Designing a minibinder for a Butyrivibrio 4Fe-4S single cluster domain-containing protein

Target, the 4Fe-4S single cluster domain-containing protein from Butyrivibrio (possibly one domain of it): MKKVFQEAIFFVAEKGKKIGINREKLKASFFPLYRLFCRVEYKIFNQVYLYHVEIPVTQRCTLKCKDCSFMMPYFEHPKDYEVDKLLTYMDRLFECVDTIQIFRILGGEPFVYKELDKIISKALACNKVKTVDVVTNGTLVPSDKVLDTLRNSRLTVQISDYGDISYKKNELQKACMERGIKCVIRSMADKNWFSAGDLHFRGKVAADIKTQLKRCAGICRSFQNGKLYFCPRASFGTLLGIPNPPKDYVDFTCASDKNELRKQIYELNQRKGFLACNYCDEGTDEYRTIPPAEQIQDRNQVEKWRENIGKQ

Starting binder: NEELFREDMYELLFMFYELFVGDDDSELAKKAKKELIELRDSGASGEEAFEAYKRNFKEWEEARK

Folding the sequences together gives this model.
């Protein structure tokens, strides 16, 4: 059974590269296919699979992006997370999964986080983590201690090139090249930003949320200070004050039964809606393209945005 | 587990059909879908369904050249 299932997945992946696929069909099928894969892996093969997990290490950023997907400019008192707690939570997560295909370390801006080397080293020491990336806005070159941890065959540094404001992108790329660190500059011409809007309450009924989630890409889990959320909107929105019931995340902040946590991870992947979806435009007709990294110029915009949290 | 796997395999193969073949009105495309339905309704295993899908996909792919 497992060999045949893996062969079928591989067959589709190889044929998909050779044959033109309708892009809208591909987008519409992506989340259902991922959910089916996770179901077969868990129910049949006793495997807990996560495709993409992001760990925010800090709420601090060097930029004030107006439509930041993580809403960083709207944190009143941005914090660094305590490294020993993050390391403990990572251990608990890694004990409960069989595969994490991509473990993404970010923040705000991860290079402001002083103990980043410890987070990187913990992730790379786990054989369940297949690849690691570190996403940066290219405004900093990290310390030699951090740079030394970035040199690994499973790790890639991803520089988001926002043009002139990513003013250390070339210096960082050079530092990586000199040390044999894999580094990619991601042109924003290839990565349009979409705005999921502010955190106002949209008043949608369950059927509309279900439709919204079918259209949402929905593969990027957010591991926010020991709590595994379905997406970054849910995790950062909760930190900014939207309601989020305990069933909408998996809690690793306390010791718990491994099999129960594994079941909760699987159930999180199978959900057809979350309360946070009622604070989000992604997967709806309100979802709009925006220029990347447009900077906030007016503090009153921050205050007005914050006043809308939870309001209908 | 074996019946659950069978059901999941058919779901997967129908999703692949819709992704690659579903916009094609050719007789080969219709034949490929019809065979999947007949196999599912006859109780054929997920392994048998996958082998049939591969054969039909190859024929369909060759006809497009």
């Amino acid at each position: 059974m497992k060999k045949v299932f893996q062969e079928a997945i591989f067959f589709v992946a190889e044929k998909g590269k050779k044959i033109g696929i309708n892009r809208e069909k591909l987008k519409a099928s992506f989340f259902p296919l991922y959910r089916l894969f996770c179901r077969v892996e868990y129910k049949i093969f006793n495997q807990v699979y996560l495709y993409h997990v992001e760990i925010p290490v800090t709420q601090r950023c060097t930029l004030k992006c107006k439509d930041c997907s993580f809403m960083m400019p709207y944190f009143e008192h941005p914090k660094d997370y305590e490294v020993d707690k993050l390391l403990t939570y990572m251990d608990r997560l890694f004990e409960c999964v069989d595969t994490i295909q991509i473990f993404r370390i970010l923040g705000g801006e991860p290079f402001v986080y002083k103990e980043l080397d410890k987070i990187i080293s913990k992730a790379l020491a786990c054989n369940k983590v297949k690849t690691v990336d570190v996403v940066t806005n290219g405004t900093l070159v990290p310390s030699d201690k951090v740079l030394d941890t970035l040199r690994n065959s499973r790790l890639t540094v991803q520089i988001s090139d926002y043009g002139d404001i990513s003013y250390k992108k070339n210096e960082l790329q050079k530092a990586c090249m000199e040390r044999g660190i894999k580094c990619v500059i991601r042109s924003m011409a290839d990565k349009n930003w979409f705005s999921a809007g502010d955190l106002h309450f949209r008043g949608k009924v369950a059927a509309d949320i279900k439709t919204q989630l079918k259209r949402c890409a929905g593969i990027c889990r957010s591991f926010q200070n020991g709590k595994l959320y379905f997406c970054p909107r849910a995790s950062f929105g909760t930190l900014l004050g939207i309601p989020n019931p305990p069933k909408d995340y998996v809690d690793f902040t306390c010791a718990s039964d491994k099999n129960e946590l594994r079941k909760q991870i699987y159930e999180l992947n199978q959900r057809k809606g979350f309360l946070a979806c009622n604070y989000c435009d992604e997967g709806t007709d309100e979802y709009r393209t925006i220029p990347p990294a447009e900077q906030i110029q007016d503090r009153n915009q921050v205050e007005k945005w914050r006043e809308n949290i939870g309001k209908q | 587990n074996e019946e659950l796997f069978r059901e999941d395999m058919y779901e997967l193969l129908f999703m692949f059909y819709e992704l690659f073949v579903g916009d094609d009105d050719s007789e080969l495309a219709k034949k490929a879908k019809k065979e999947l339905i007949e196999l599912r309704d006859s109780g054929a295993s997920g392994e048998e369904a996958f082998e049939a899908y591969k054969r039909n996909f190859k024929e369909w792919e060759e006809a497009r050249k």

Every structure and every effect on binding below is a computed prediction, and none has been measured.

1. Q: The starting binder is our first template, the design against which a mutation is compared. Its A32, in helix 2, makes no steady contact with the target. Is predicted binding gained or reduced with A32F?

A: Gained, and this design becomes the template. F32 makes no steady target contact either, so the interface does not explain the result. The larger side chain may help the binder's helices sit together, but that is a guess.

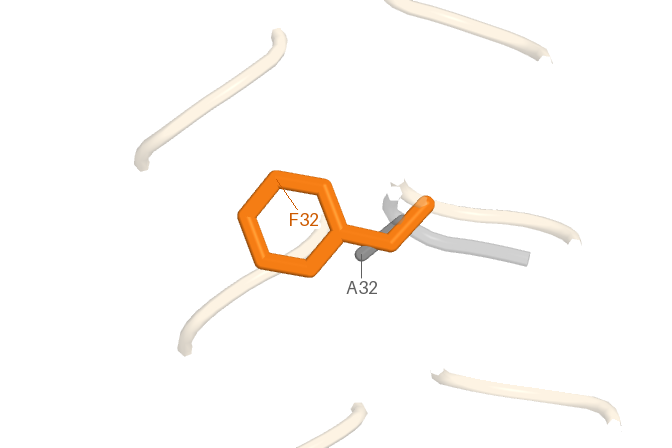
A32F, with no target residue near enough to draw; close-ups show the old side chain in gray, the new one in orange and target residues in blue. Dashes in these pictures mark polar contacts in a single prediction; the description keeps to bonds found in a majority of the models.

2. Q: Binder M15, in helix 1, rests against target P32 and L33. M15Y: keep or toss, binding-wise?

A: Toss; predicted binding worsens greatly. The binder can no longer be placed reliably on the target, so there are no new contacts to read. Methionine is slim and flexible, and this nonpolar patch probably cannot accommodate a rigid ring with a polar tip.

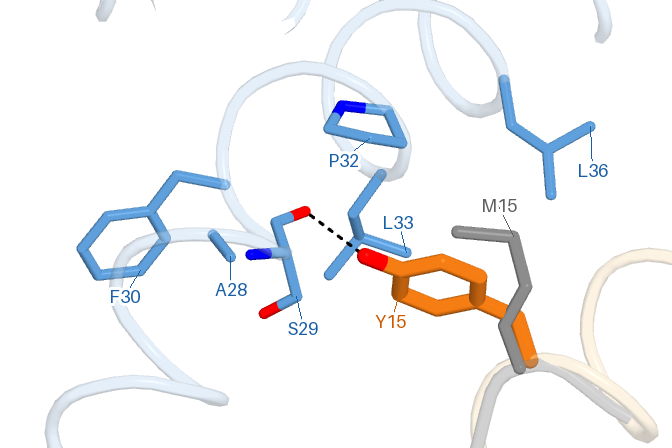
M15Y, with target S29, P32, L33 and L36 among the residues drawn.

3. Q: Binder D8, in helix 1, touches target L36 and V40 and forms a salt bridge with R39. Should D8Y be considered a downgrade from the template?

A: No, it is a predicted upgrade, and we carry it forward. Y8 gives up the salt bridge but lies against target L36, R39, V40 and I44. This surface is largely hydrophobic, and covering it with a broad ring is apparently worth more than the charge pair.

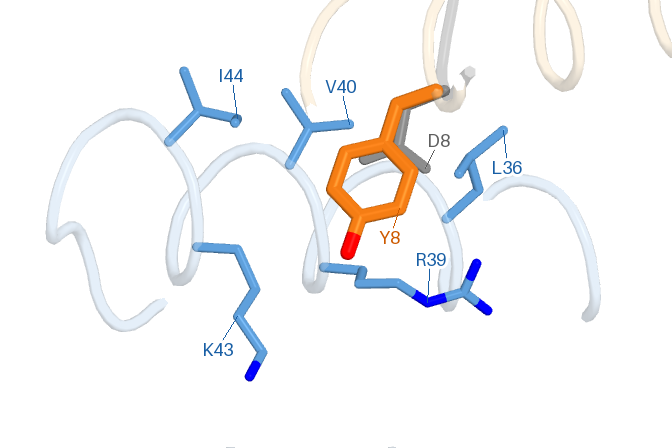
D8Y beside target L36, R39, V40, K43 and I44.

4. Q: Binder Y8 now spans target L36, R39, V40 and I44. Should the Y8K variant bind worse than the template?

A: Yes, it is expected to bind worse, so tyrosine stays. K8 still touches target L36 and V40, but it loses I44 and brings a positive charge close to R39. Nearby, binder F5 gains target F45, and binder M9 shifts from target F5 to A8. Reduced coverage and charge repulsion probably both contribute to the loss.

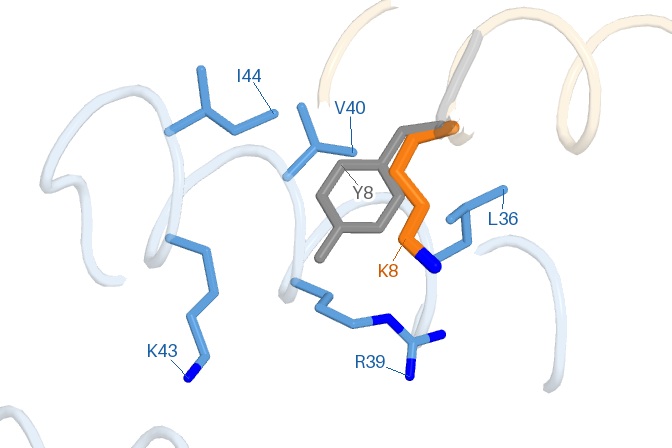
Y8K beside target L36, R39, V40, K43 and I44.

5. Q: Binder F20, in helix 1, nestles among target V12, K15, G16 and I21. Does F20Y impair binding?

A: Yes, modelled binding is impaired, and we retain phenylalanine. Y20 hydrogen-bonds to the backbone of target V12 and G16 and still touches V12, G16 and I21, but loses K15. New hydrogen bonds need not be a net gain: the hydroxyl must shed water to make them, and it may push the ring out of its best position.

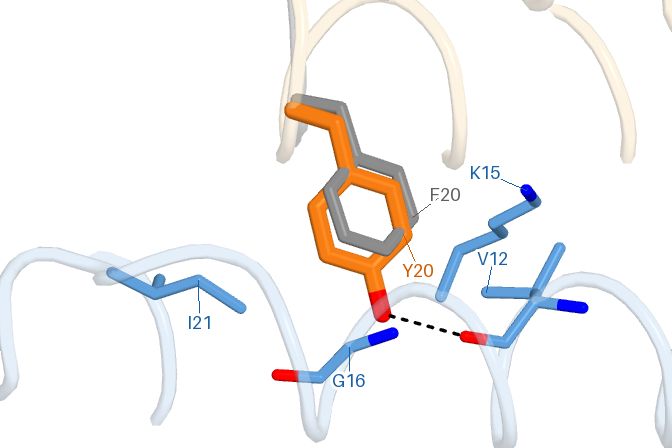
F20Y among target V12, K15, G16 and I21.

6. Q: Binder L19, in helix 1, contacts target I21 and K25 and has a backbone hydrogen bond to K25. Is binding gained or reduced with L19E?

A: Sharply reduced in the prediction, and the template stands. No dependable bound arrangement emerges. Glutamate might seem a natural partner for target K25, but leucine's nonpolar contact with I21 and the lysine's hydrocarbon stem probably matters more.

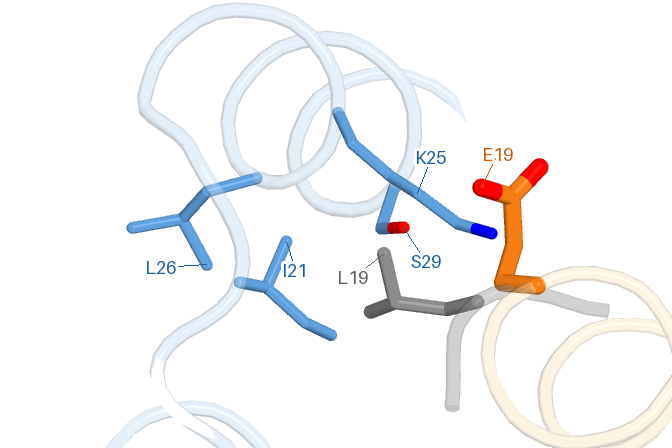
L19E near target I21, K25, L26 and S29.

7. Q: Take the same binder leucine, against target I21 and K25, and try the opposite charge. L19R: keep or toss?

A: Toss; computed binding is far worse, and again the binder's placement is uncertain. Repulsion from target K25 could contribute, but it cannot explain the glutamate result. Since both charges fare badly, the simpler inference is that this position needs a hydrophobic side chain.

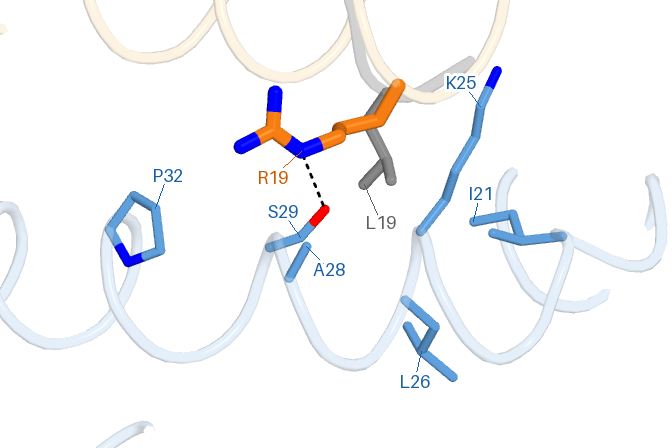
L19R, with target I21, K25, L26 and S29 among the residues drawn.

8. Q: Return to binder Y8 and its contacts with target L36, R39, V40 and I44. Would Y8I count as a downgrade?

A: Yes, a large predicted downgrade, so Y8 remains. The modelled complex is too uncertain to supply contacts. Hydrophobicity alone seems insufficient here, since even lysine costs less. Short, β-branched isoleucine may fit this helical site poorly, and it offers neither tyrosine's reach nor aspartate's pairing with target R39.

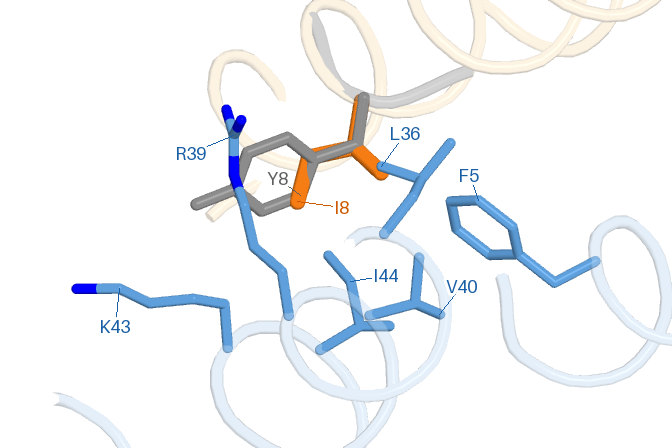
Y8I, with target L36, R39, V40 and I44 among the residues drawn.

9. Q: Binder Y53, in helix 3, leans on target F11. Should Y53F bind worse than the template?

A: No, it is predicted to bind better and becomes the new template. F53 keeps the contact with target F11, while binder F20 picks up target I19. Removing the hydroxyl may let this cluster of nonpolar side chains settle more closely, echoing the preference for phenylalanine at binder position 20.

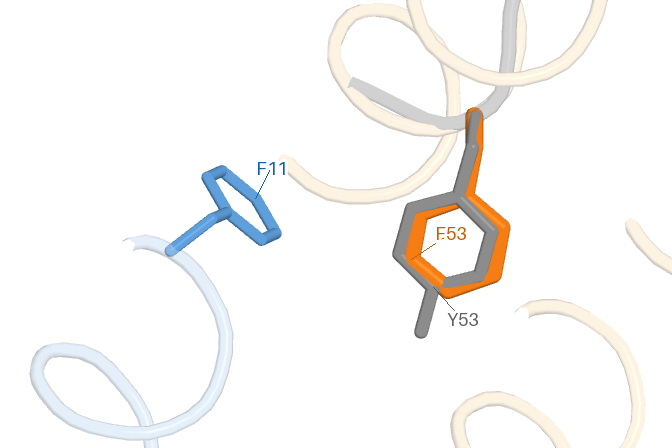
Y53F next to target F11.

10. Q: Binder E59, in helix 3, has no lasting contact with the target. Does E59K impair binding?

A: No; predicted binding is about the same, and the mutation is not carried forward. K59 also stays clear of the target, which is presumably why reversing the charge matters so little.

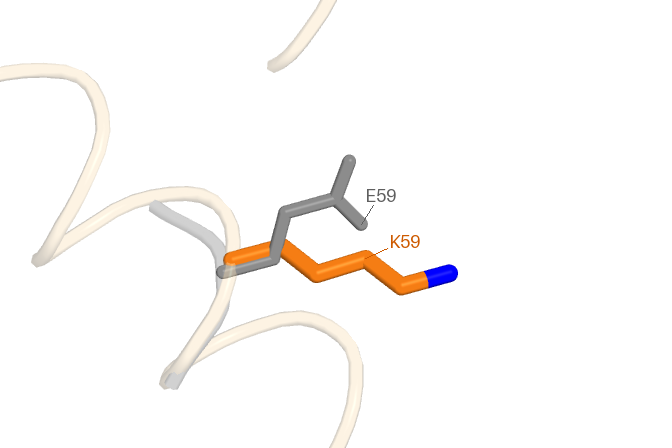
E59K, with no target residue near enough to draw.

11. Q: Binder F5, in helix 1, sits against the target's M1, F5 and I44. Is binding gained or reduced with F5Q?

A: Heavily reduced, according to the prediction, so phenylalanine stays. Q5 touches the same residues, but the surroundings shift. Binder Y8 gains target F5, and binder M9 gains target V4 and A8. Meanwhile binder L4 loses target I44, and binder L12 loses target F5 and I9. A polar amide is probably a poor substitute for a ring in this greasy site, even with the same neighbours.

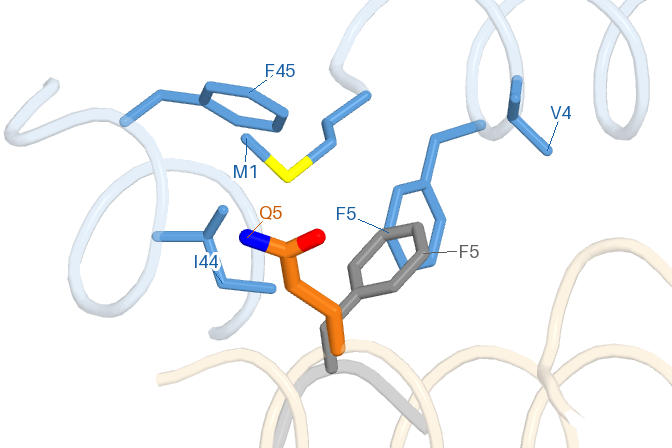
F5Q among target M1, V4, F5, I44 and F45.

12. Q: Binder F16, in helix 1, meets target A8, V12 and L33. F16A: keep or toss?

A: Keep; predicted binding improves, and this is now the template. A16 only grazes target V12, while binder L12 gains target A8. The lost contacts alone would suggest the opposite outcome. One possibility is that the ring crowds the interface, and removing it lets helix 1 seat more comfortably.

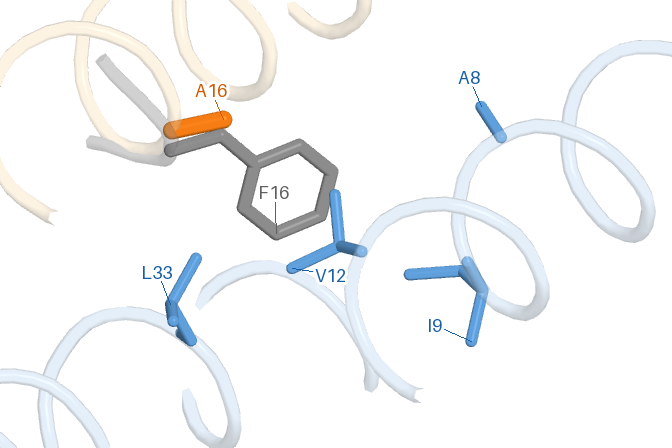
F16A facing target A8, I9, V12 and L33.

13. Q: In this template, binder F5 contacts the target's M1, F5, I44 and F45. Is F5L a downgrade?

A: Yes, a predicted downgrade, and we leave it behind. L5 keeps target M1, F5 and I44 and adds K2, but loses F45. As with glutamine, binder Y8 gains target F5, and binder M9 gains target V4 and A8. Leucine's milder penalty suggests that being nonpolar helps, while a full aromatic ring fills the site best.

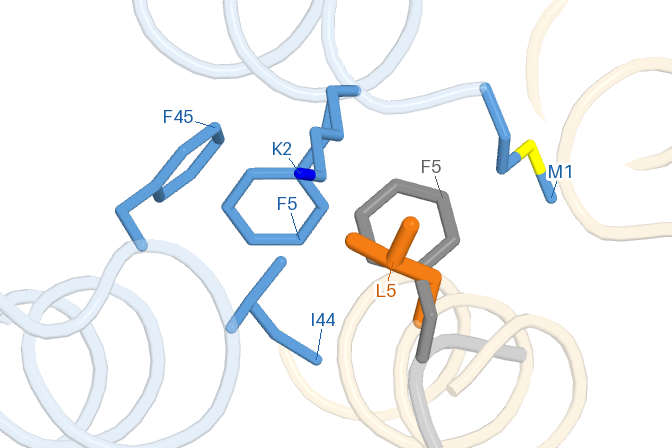
F5L among target M1, K2, F5, I44 and F45.

14. Q: Binder N1, in the loop before helix 1, only brushes target M1 and I44. Should N1M bind worse than the template?

A: Yes, it is expected to bind far worse, so asparagine stays. The new methionine rests on target I44. Binder M9 gains target V4 and A8, and binder M15 gains target L36, but binder L4 loses target I44 and binder F5 loses target F45. The methionine may displace its neighbours, though the contacts do not fully explain so large a drop.

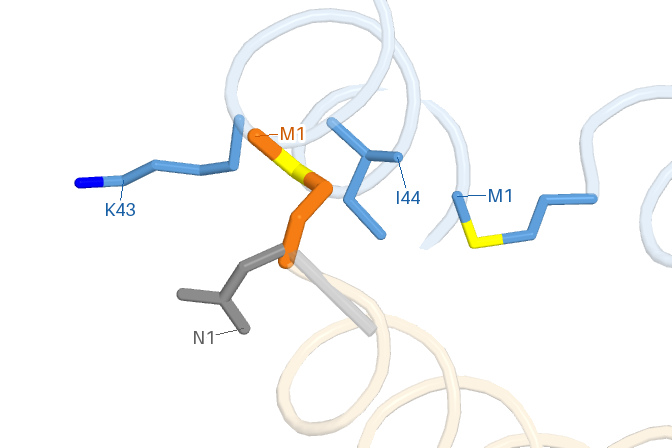
N1M near target M1, K43 and I44.

15. Q: Consider binder N1 again, in light contact with target M1 and I44. Does N1L impair binding?

A: Yes, computed binding is impaired, though less than with methionine, and the template is unchanged. L1 makes fuller contact with both target residues, so the contacts do not account for the loss. Asparagine often caps the start of a helix, a role that neither hydrophobic replacement would fill well.

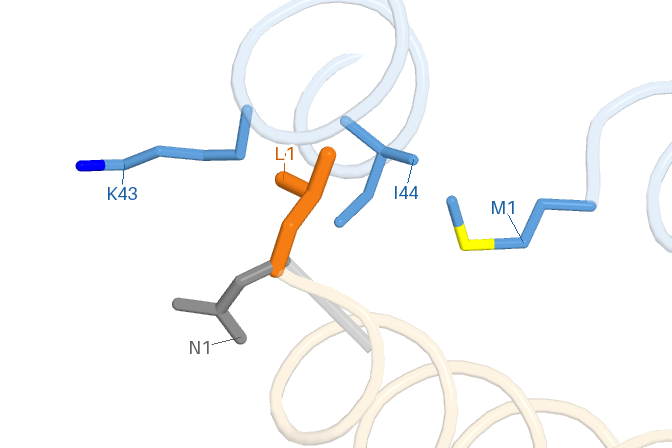
N1L near target M1, K43 and I44.

The best design combines A32F, D8Y, Y53F and F16A. Its interface is modelled with confidence, and it is predicted to bind far better than the starting binder.

Final binder: NEELFREYMYELLFMAYELFVGDDDSELAKKFKKELIELRDSGASGEEAFEAFKRNFKEWEEARK

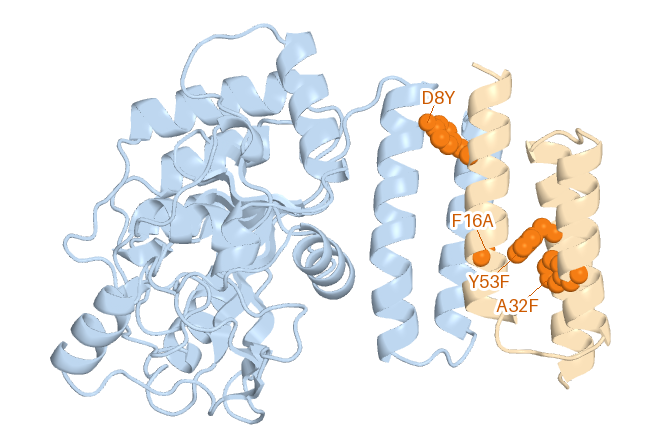
The final complex, with the target in pale blue, the binder in pale orange and the side chains that differ from the start as orange spheres.

What does this target want from a binder? The predictions favor a mostly hydrophobic face on helix 1, with shape mattering at each position. They favor aromatic rings at binder position 5, against target M1, F5, I44 and F45, and at position 8, across target L36, R39, V40 and I44. Binder position 15 does better with flexible methionine against target P32 and L33, and position 16 with small alanine. Leucine suits binder position 19, beside target I21 and K25, and phenylalanine suits position 20, between target V12 and I21. On helix 3, phenylalanine is preferred at position 53, joining binder F50 and F57 around target F11. Away from the interface, F32 is favored for unclear reasons.

The final model also relies on binder L12, against target F5, A8, I9 and L36, and on salt bridges from binder E11, D23 and E61 to target R39, K25 and K15, respectively. None of these binder residues is tested here by mutation.

The predictions argue against either charge at binder position 19, tyrosine at 15, 20 or 53, and a bulky ring at 16. They also disfavor lysine or isoleucine at 8, glutamine or leucine at 5, and replacing N1 with methionine or leucine.